Scientist: Which surface of the target does this binder cover?

Colleague: A patch of helices and adjoining loops, including the C-terminal tail, on a HepT family RNase toxin from a Marinomonas type VII toxin-antitoxin system. All structures and binding effects here come from prediction, not laboratory measurement.

Scientist: The target's sequence is MNDIIDHKIAIIHHSLARIREVYHLAKDRLDTDLTSQDSIIFNLQRACQASVDIANHFNKTLYSKCSKDCRDSYEALHTSGLISTQLALSLQELIDFRSPAIRNEQTLNFEDVKRLVENRLSDFEDFINSIKVLEV

The starting binder, a 67-residue miniprotein, is MVKELIERQKEYSRVRKKELASRFMEASSKAGSPEEKEKAAERFEKEDKKLIERSRAIVKRLLKLLQ

In the first trial, does K60M, in binder helix 2, make it stickier?

Colleague: No, it is predicted to be far less sticky. The lysine only grazes the target's V133 through V136, yet with methionine the binder cannot be placed reliably. A positive charge near the target's E135 may matter. The starting design remains the parent, the best so far, on which each trial builds.

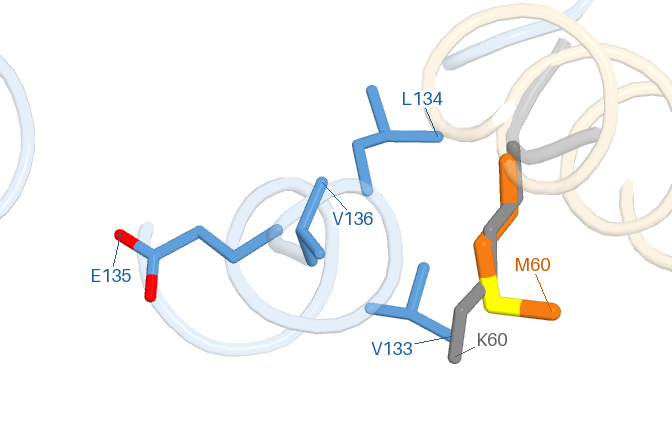
K60M beside target V133 to V136, with the old side chain gray, the new one orange and target residues blue. In every panel, a dashed line is a polar contact in that particular model; a bond that most other predictions lack is treated as absent in the text.

Scientist: Is binding preserved with E7D, in helix 1?

Colleague: Essentially, yes, by prediction. Glutamate merely brushes the target's Y63, so the shorter aspartate gives up little by losing touch. The parent stays.

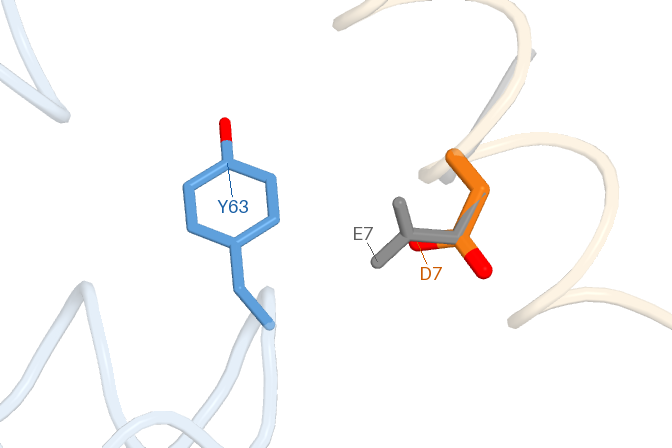
E7D with target Y63.

Scientist: Does I52L, in helix 2, weaken the interaction?

Colleague: Yes, the prediction is weaker. Isoleucine rests against the target's S84, while the leucine variant has no dependable placement. The two are the same size, so shape may be the problem. It is dropped.

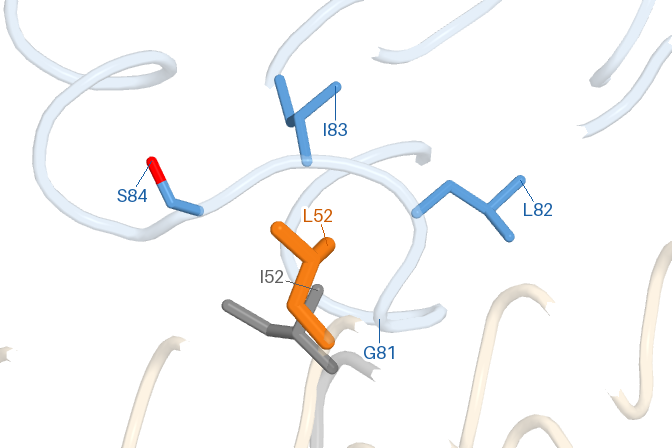
I52L with target G81 to S84.

Scientist: Does I52V make the binder stickier?

Colleague: Yes, far stickier in the prediction. Valine sits against the target's G81 and I83 instead of S84. Binder Q9, R14 and K17 gain hydrogen bonds to the target's Y63, T79 and I83 respectively, while binder K3 and S13 give some up. Valine keeps isoleucine's branch near the backbone but is smaller, which may let the binder settle better against this loop. This becomes the parent.

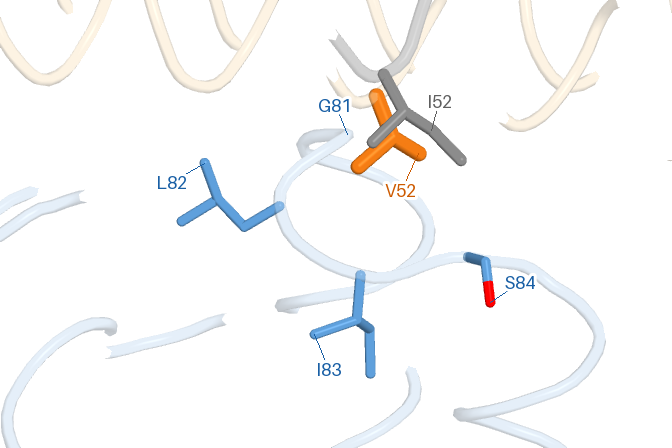
I52V with target G81 to S84.

Scientist: Is binding preserved with F44Y, also in helix 2?

Colleague: Yes, predicted binding is much the same. Both rings lie against the target's T85. Tyrosine's hydroxyl adds a hydrogen bond to it, perhaps only replacing one with water. Phenylalanine stays.

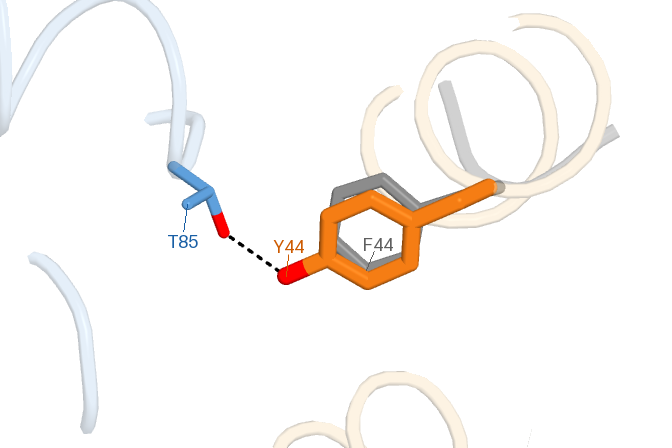
F44Y with target T85.

Scientist: Does S13L, in helix 1, weaken the interaction?

Colleague: Yes, the predicted weakening is large. Serine nestles against the target's S80 and hydrogen-bonds to its backbone; leucine just skims S80 and G81. Binder Q9 and R14 lose hydrogen bonds too, though binder S55 gains one. The spot seems to need something small and polar, so serine stays.

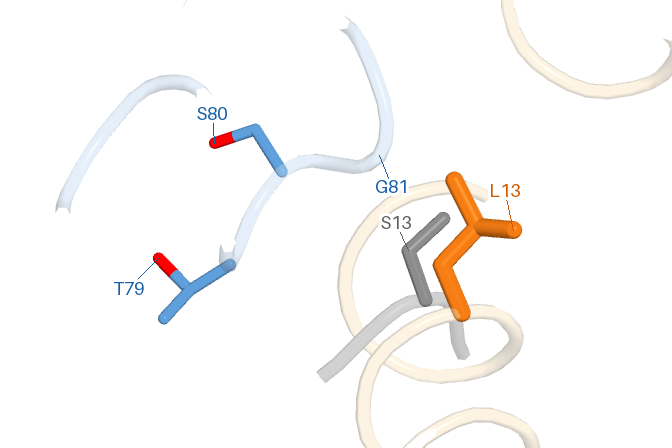
S13L with target T79, S80 and G81.

Scientist: Does E7Y make the binder stickier?

Colleague: No, about equally sticky, as modelled. Glutamate lightly touches the target's L62 and Y63, tyrosine finds no lasting partner, and binder I6 slips off L62. As with aspartate, position 7 seems peripheral. The parent is unchanged.

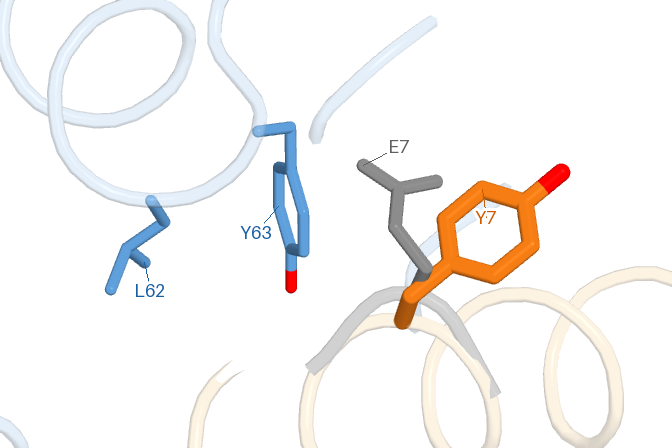
E7Y with target L62 and Y63.

Scientist: Is binding preserved with K10M, in helix 1?

Colleague: No, predicted binding is reduced. Lysine leans on the target's Y63, and methionine reaches L62 and S80 as well. But despite gains elsewhere, binder I6 loses the target's L62 and Y63, and binder Q9 loses its bond to Y63. Methionine may be displacing its neighbors. It is not kept.

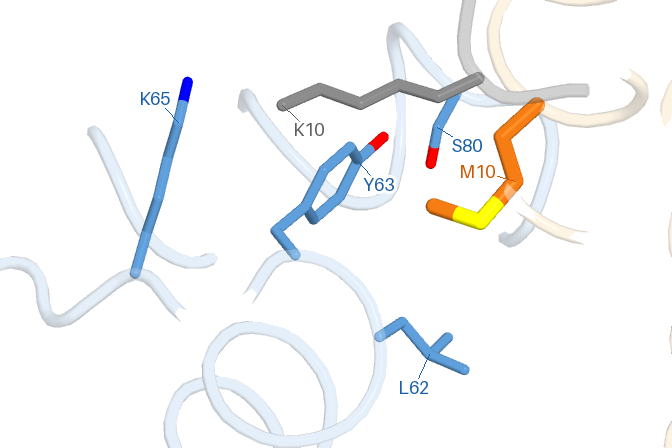
K10M with target L62, Y63, K65 and S80.

Scientist: Does I6F, one helical turn earlier, weaken the interaction?

Colleague: No, the interaction is predicted to tighten. Both side chains lie against the target's L62 and Y63, and binder V59 actually loses L62, so the contacts alone don't explain it. A broad ring may cover that hydrophobic pair better. This is the new parent.

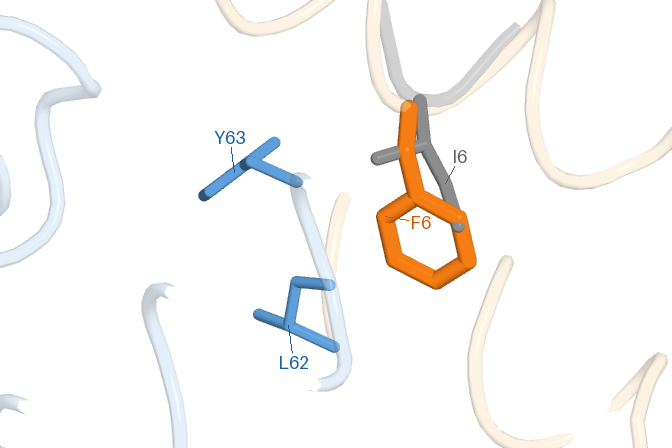
I6F with target L62 and Y63.

Scientist: Does R56N, in helix 2, make the binder stickier?

Colleague: No, it is expected to be less sticky. Arginine hydrogen-bonds to the target's S130 and the L82 backbone, while lying along L82, V133 and L134. Asparagine keeps only V133 and L134, and is probably too short to make those bonds. Arginine stays.

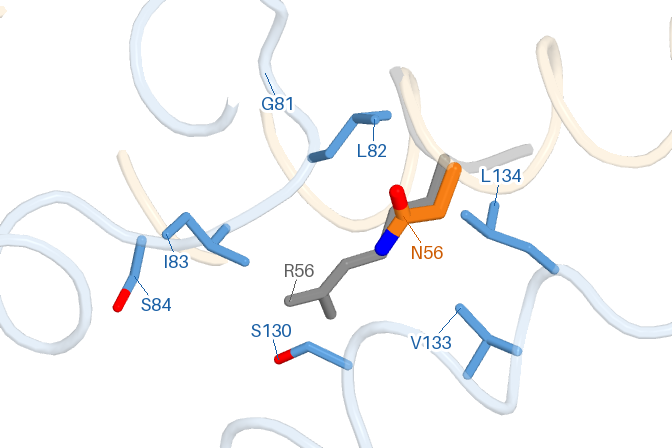
R56N with target G81 to S84, S130, V133 and L134.

Scientist: Is binding preserved with K3P, near the binder's N-terminus?

Colleague: Yes, essentially preserved in the prediction. Lysine hydrogen-bonds to the target's S64 and the T61 backbone, and proline holds on to nothing. Such bonds at the edge are apparently dispensable. The parent stands.

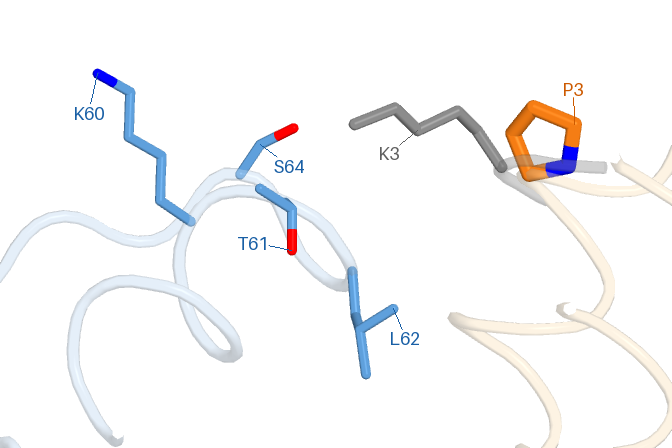
K3P with target K60, T61, L62 and S64.

Scientist: Do R14Q, K17F and L20N together, all in helix 1, weaken the interaction?

Colleague: Yes, the computed interaction weakens. Position 14 trades a backbone hydrogen bond with the target's T79 for simple contact. Binder K17 bonds to the target's H78 and the I83 backbone, whereas phenylalanine cannot, and rests on G81. Position 20 stays off the target, and binder S13 loses the target's S80. The lost bonds are a plausible cause, but no single substitution can be blamed. None is kept.

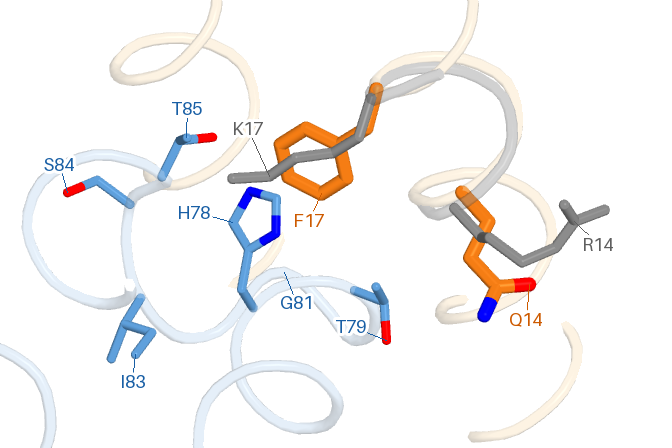
R14Q and K17F with target H78, T79, G81 and I83 to T85.

Scientist: Do R43D, K64R and L66M, in helix 2, make the binder stickier?

Colleague: No, predicted stickiness is about equal. Positions 43 and 66 make no stable contact before or after, and arginine at 64 leans on the target's V136 as lysine does. The parent stays.

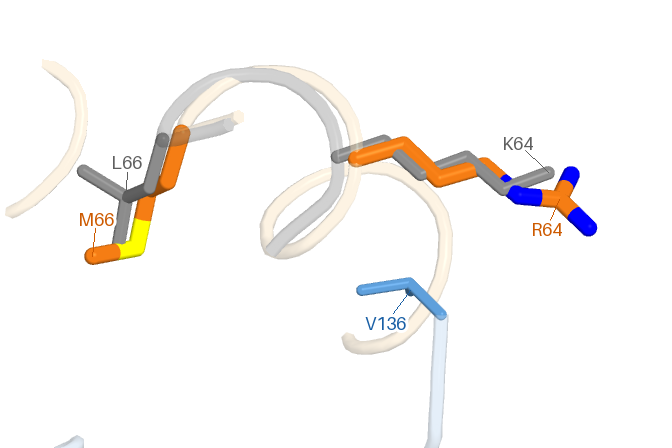
K64R and L66M with target V136.

Scientist: Is binding preserved with K17R alone?

Colleague: No, modelled binding drops. Arginine keeps lysine's contacts with the target's H78 and I83 and adds a bond to the H78 backbone. However, binder R14 swaps its backbone bond to the target's T79 for simple contact. The bulkier tip may shift the helix, though that is uncertain. Lysine stays.

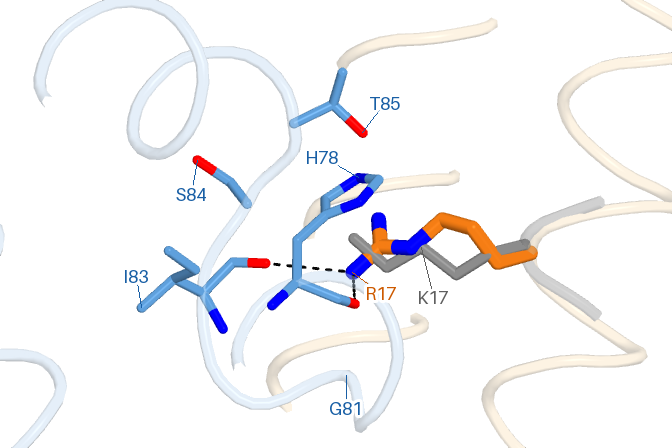
K17R with target H78, G81 and I83 to T85.

Scientist: Does L63I, in helix 2, weaken the interaction?

Colleague: No, it is predicted to be essentially unaffected. Leucine touches the target's L62 and L134, isoleucine L62 and V136, so one hydrophobic contact replaces another. Binder S13 gains bonds to the target's T79 and G81 backbones without evident benefit. Leucine stays.

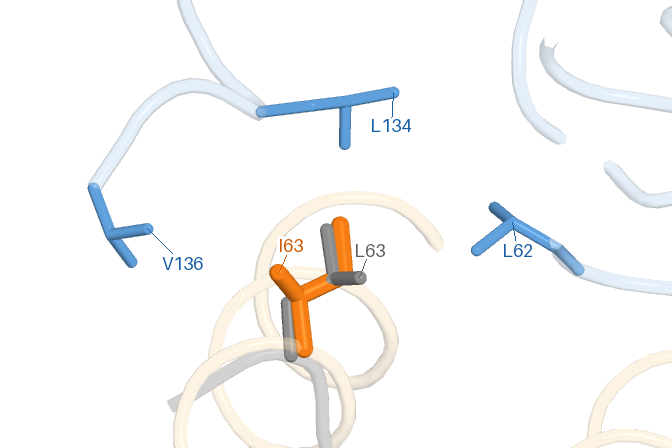
L63I with target L62, L134 and V136.

Scientist: Does R8A, in helix 1, make the binder stickier?

Colleague: No, about equally sticky by prediction. Neither side chain engages the target, and alanine suits a helix. The parent is retained.

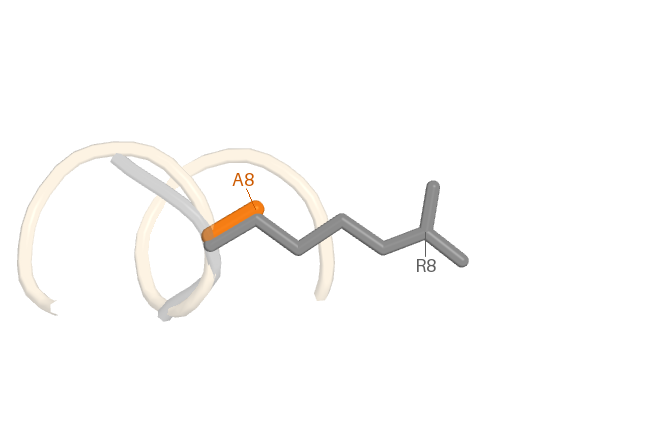
R8A, with no target residue close enough to be drawn.

Scientist: Is binding preserved with K10R, R56Q and L66M together?

Colleague: Preserved and improved, the prediction says. Arginine at 10 keeps the target's Y63 and S80, adds a hydrogen bond to S80, and reaches T79 and K65, despite K65's like charge. Glutamine at 56 bonds to the target's L82 and S130 backbones and still lies along L82, V133 and L134, apparently having the reach asparagine lacks. Position 66 stays clear of the target. The credit can't be divided, and all three enter the parent.

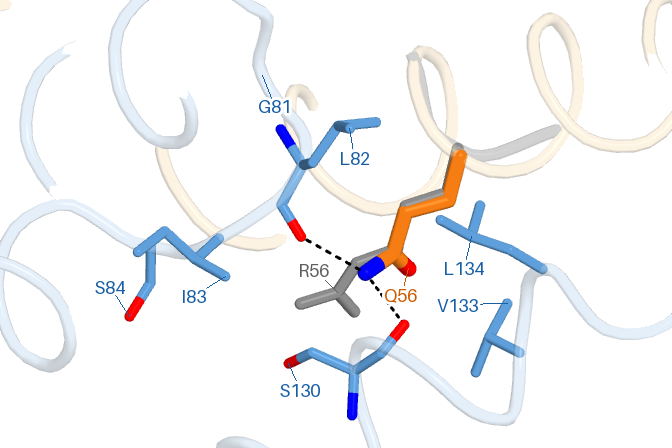
R56Q with target G81 to S84, S130, V133 and L134.

Scientist: Does K64R on its own weaken the interaction?

Colleague: No, the modelled interaction is essentially unaffected. Either long side chain can rest on the target's V136. Lysine stays.

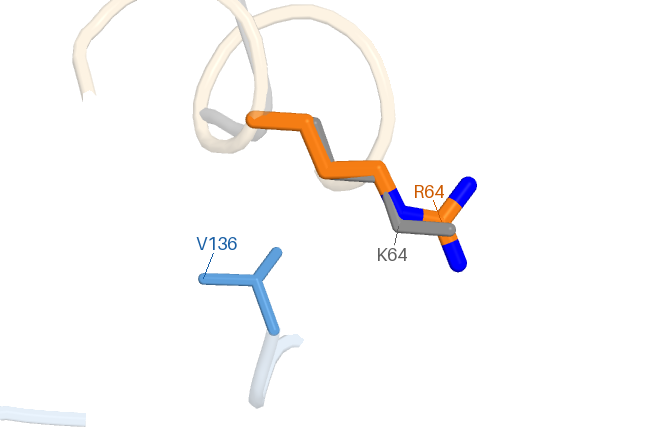
K64R with target V136.

Scientist: Do R14Q, K17F and S29A, in helix 1, make the binder stickier?

Colleague: No, less sticky, as computed. Position 14 still touches the target's T79 but loses its backbone bond. Phenylalanine at 17 lies against the target's H78 without lysine's bonds to H78 and I83, and binder S13 again loses the target's S80. Position 29 stays off the interface. This second setback points to the shared R14Q and K17F, without separating them. The parent stays.

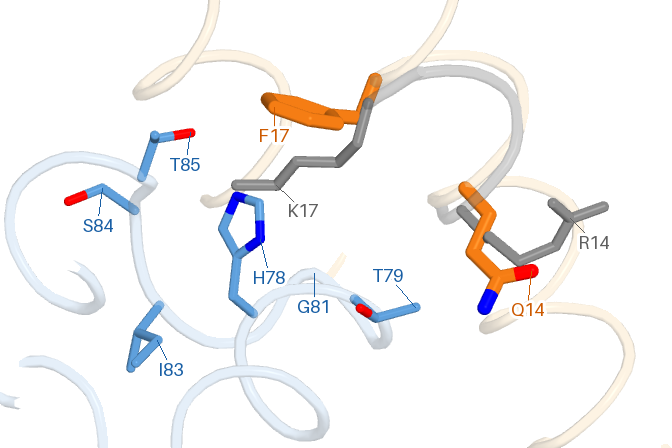
R14Q and K17F with target H78, T79, G81 and I83 to T85.

Scientist: Which design is best overall?

Colleague: The one carrying I6F, K10R, I52V, R56Q and L66M. It is predicted to bind far better than the start, with a confidently modelled interface. Its sequence is MVKELFERQREYSRVRKKELASRFMEASSKAGSPEEKEKAAERFEKEDKKLVERSQAIVKRLLKLMQ

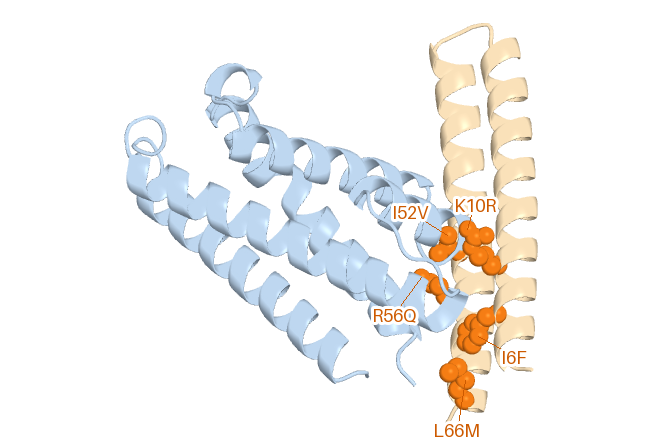
The final complex, with the target pale blue, the binder pale orange and side chains that differ from the start as orange spheres.

Scientist: So what does this target want from a binder?

Colleague: The predictions favor a close fit around the target's H78 to S84. On the binder, that means compact valine at 52, small polar serine at 13, and lysine at 17, with Q9 and R14 adding hydrogen bonds. They favor an aromatic ring at 6 over the target's L62 and Y63, and a long, positively charged side chain at 10. Position 56 seems to need a polar side chain long enough to reach the target's L82 backbone. Near the target's tail, they favor lysine at 60, with hydrophobic residues at 59 and 63.

Binder positions 3, 7, 8, 44 and 64 tolerate the substitutions tried. The predictions argue against leucine at 13 or 52, methionine at 10 or 60, asparagine at 56, arginine at 17, and R14Q paired with K17F. Extra contacts at one position are no assurance of better predicted binding, especially when its neighbors lose theirs.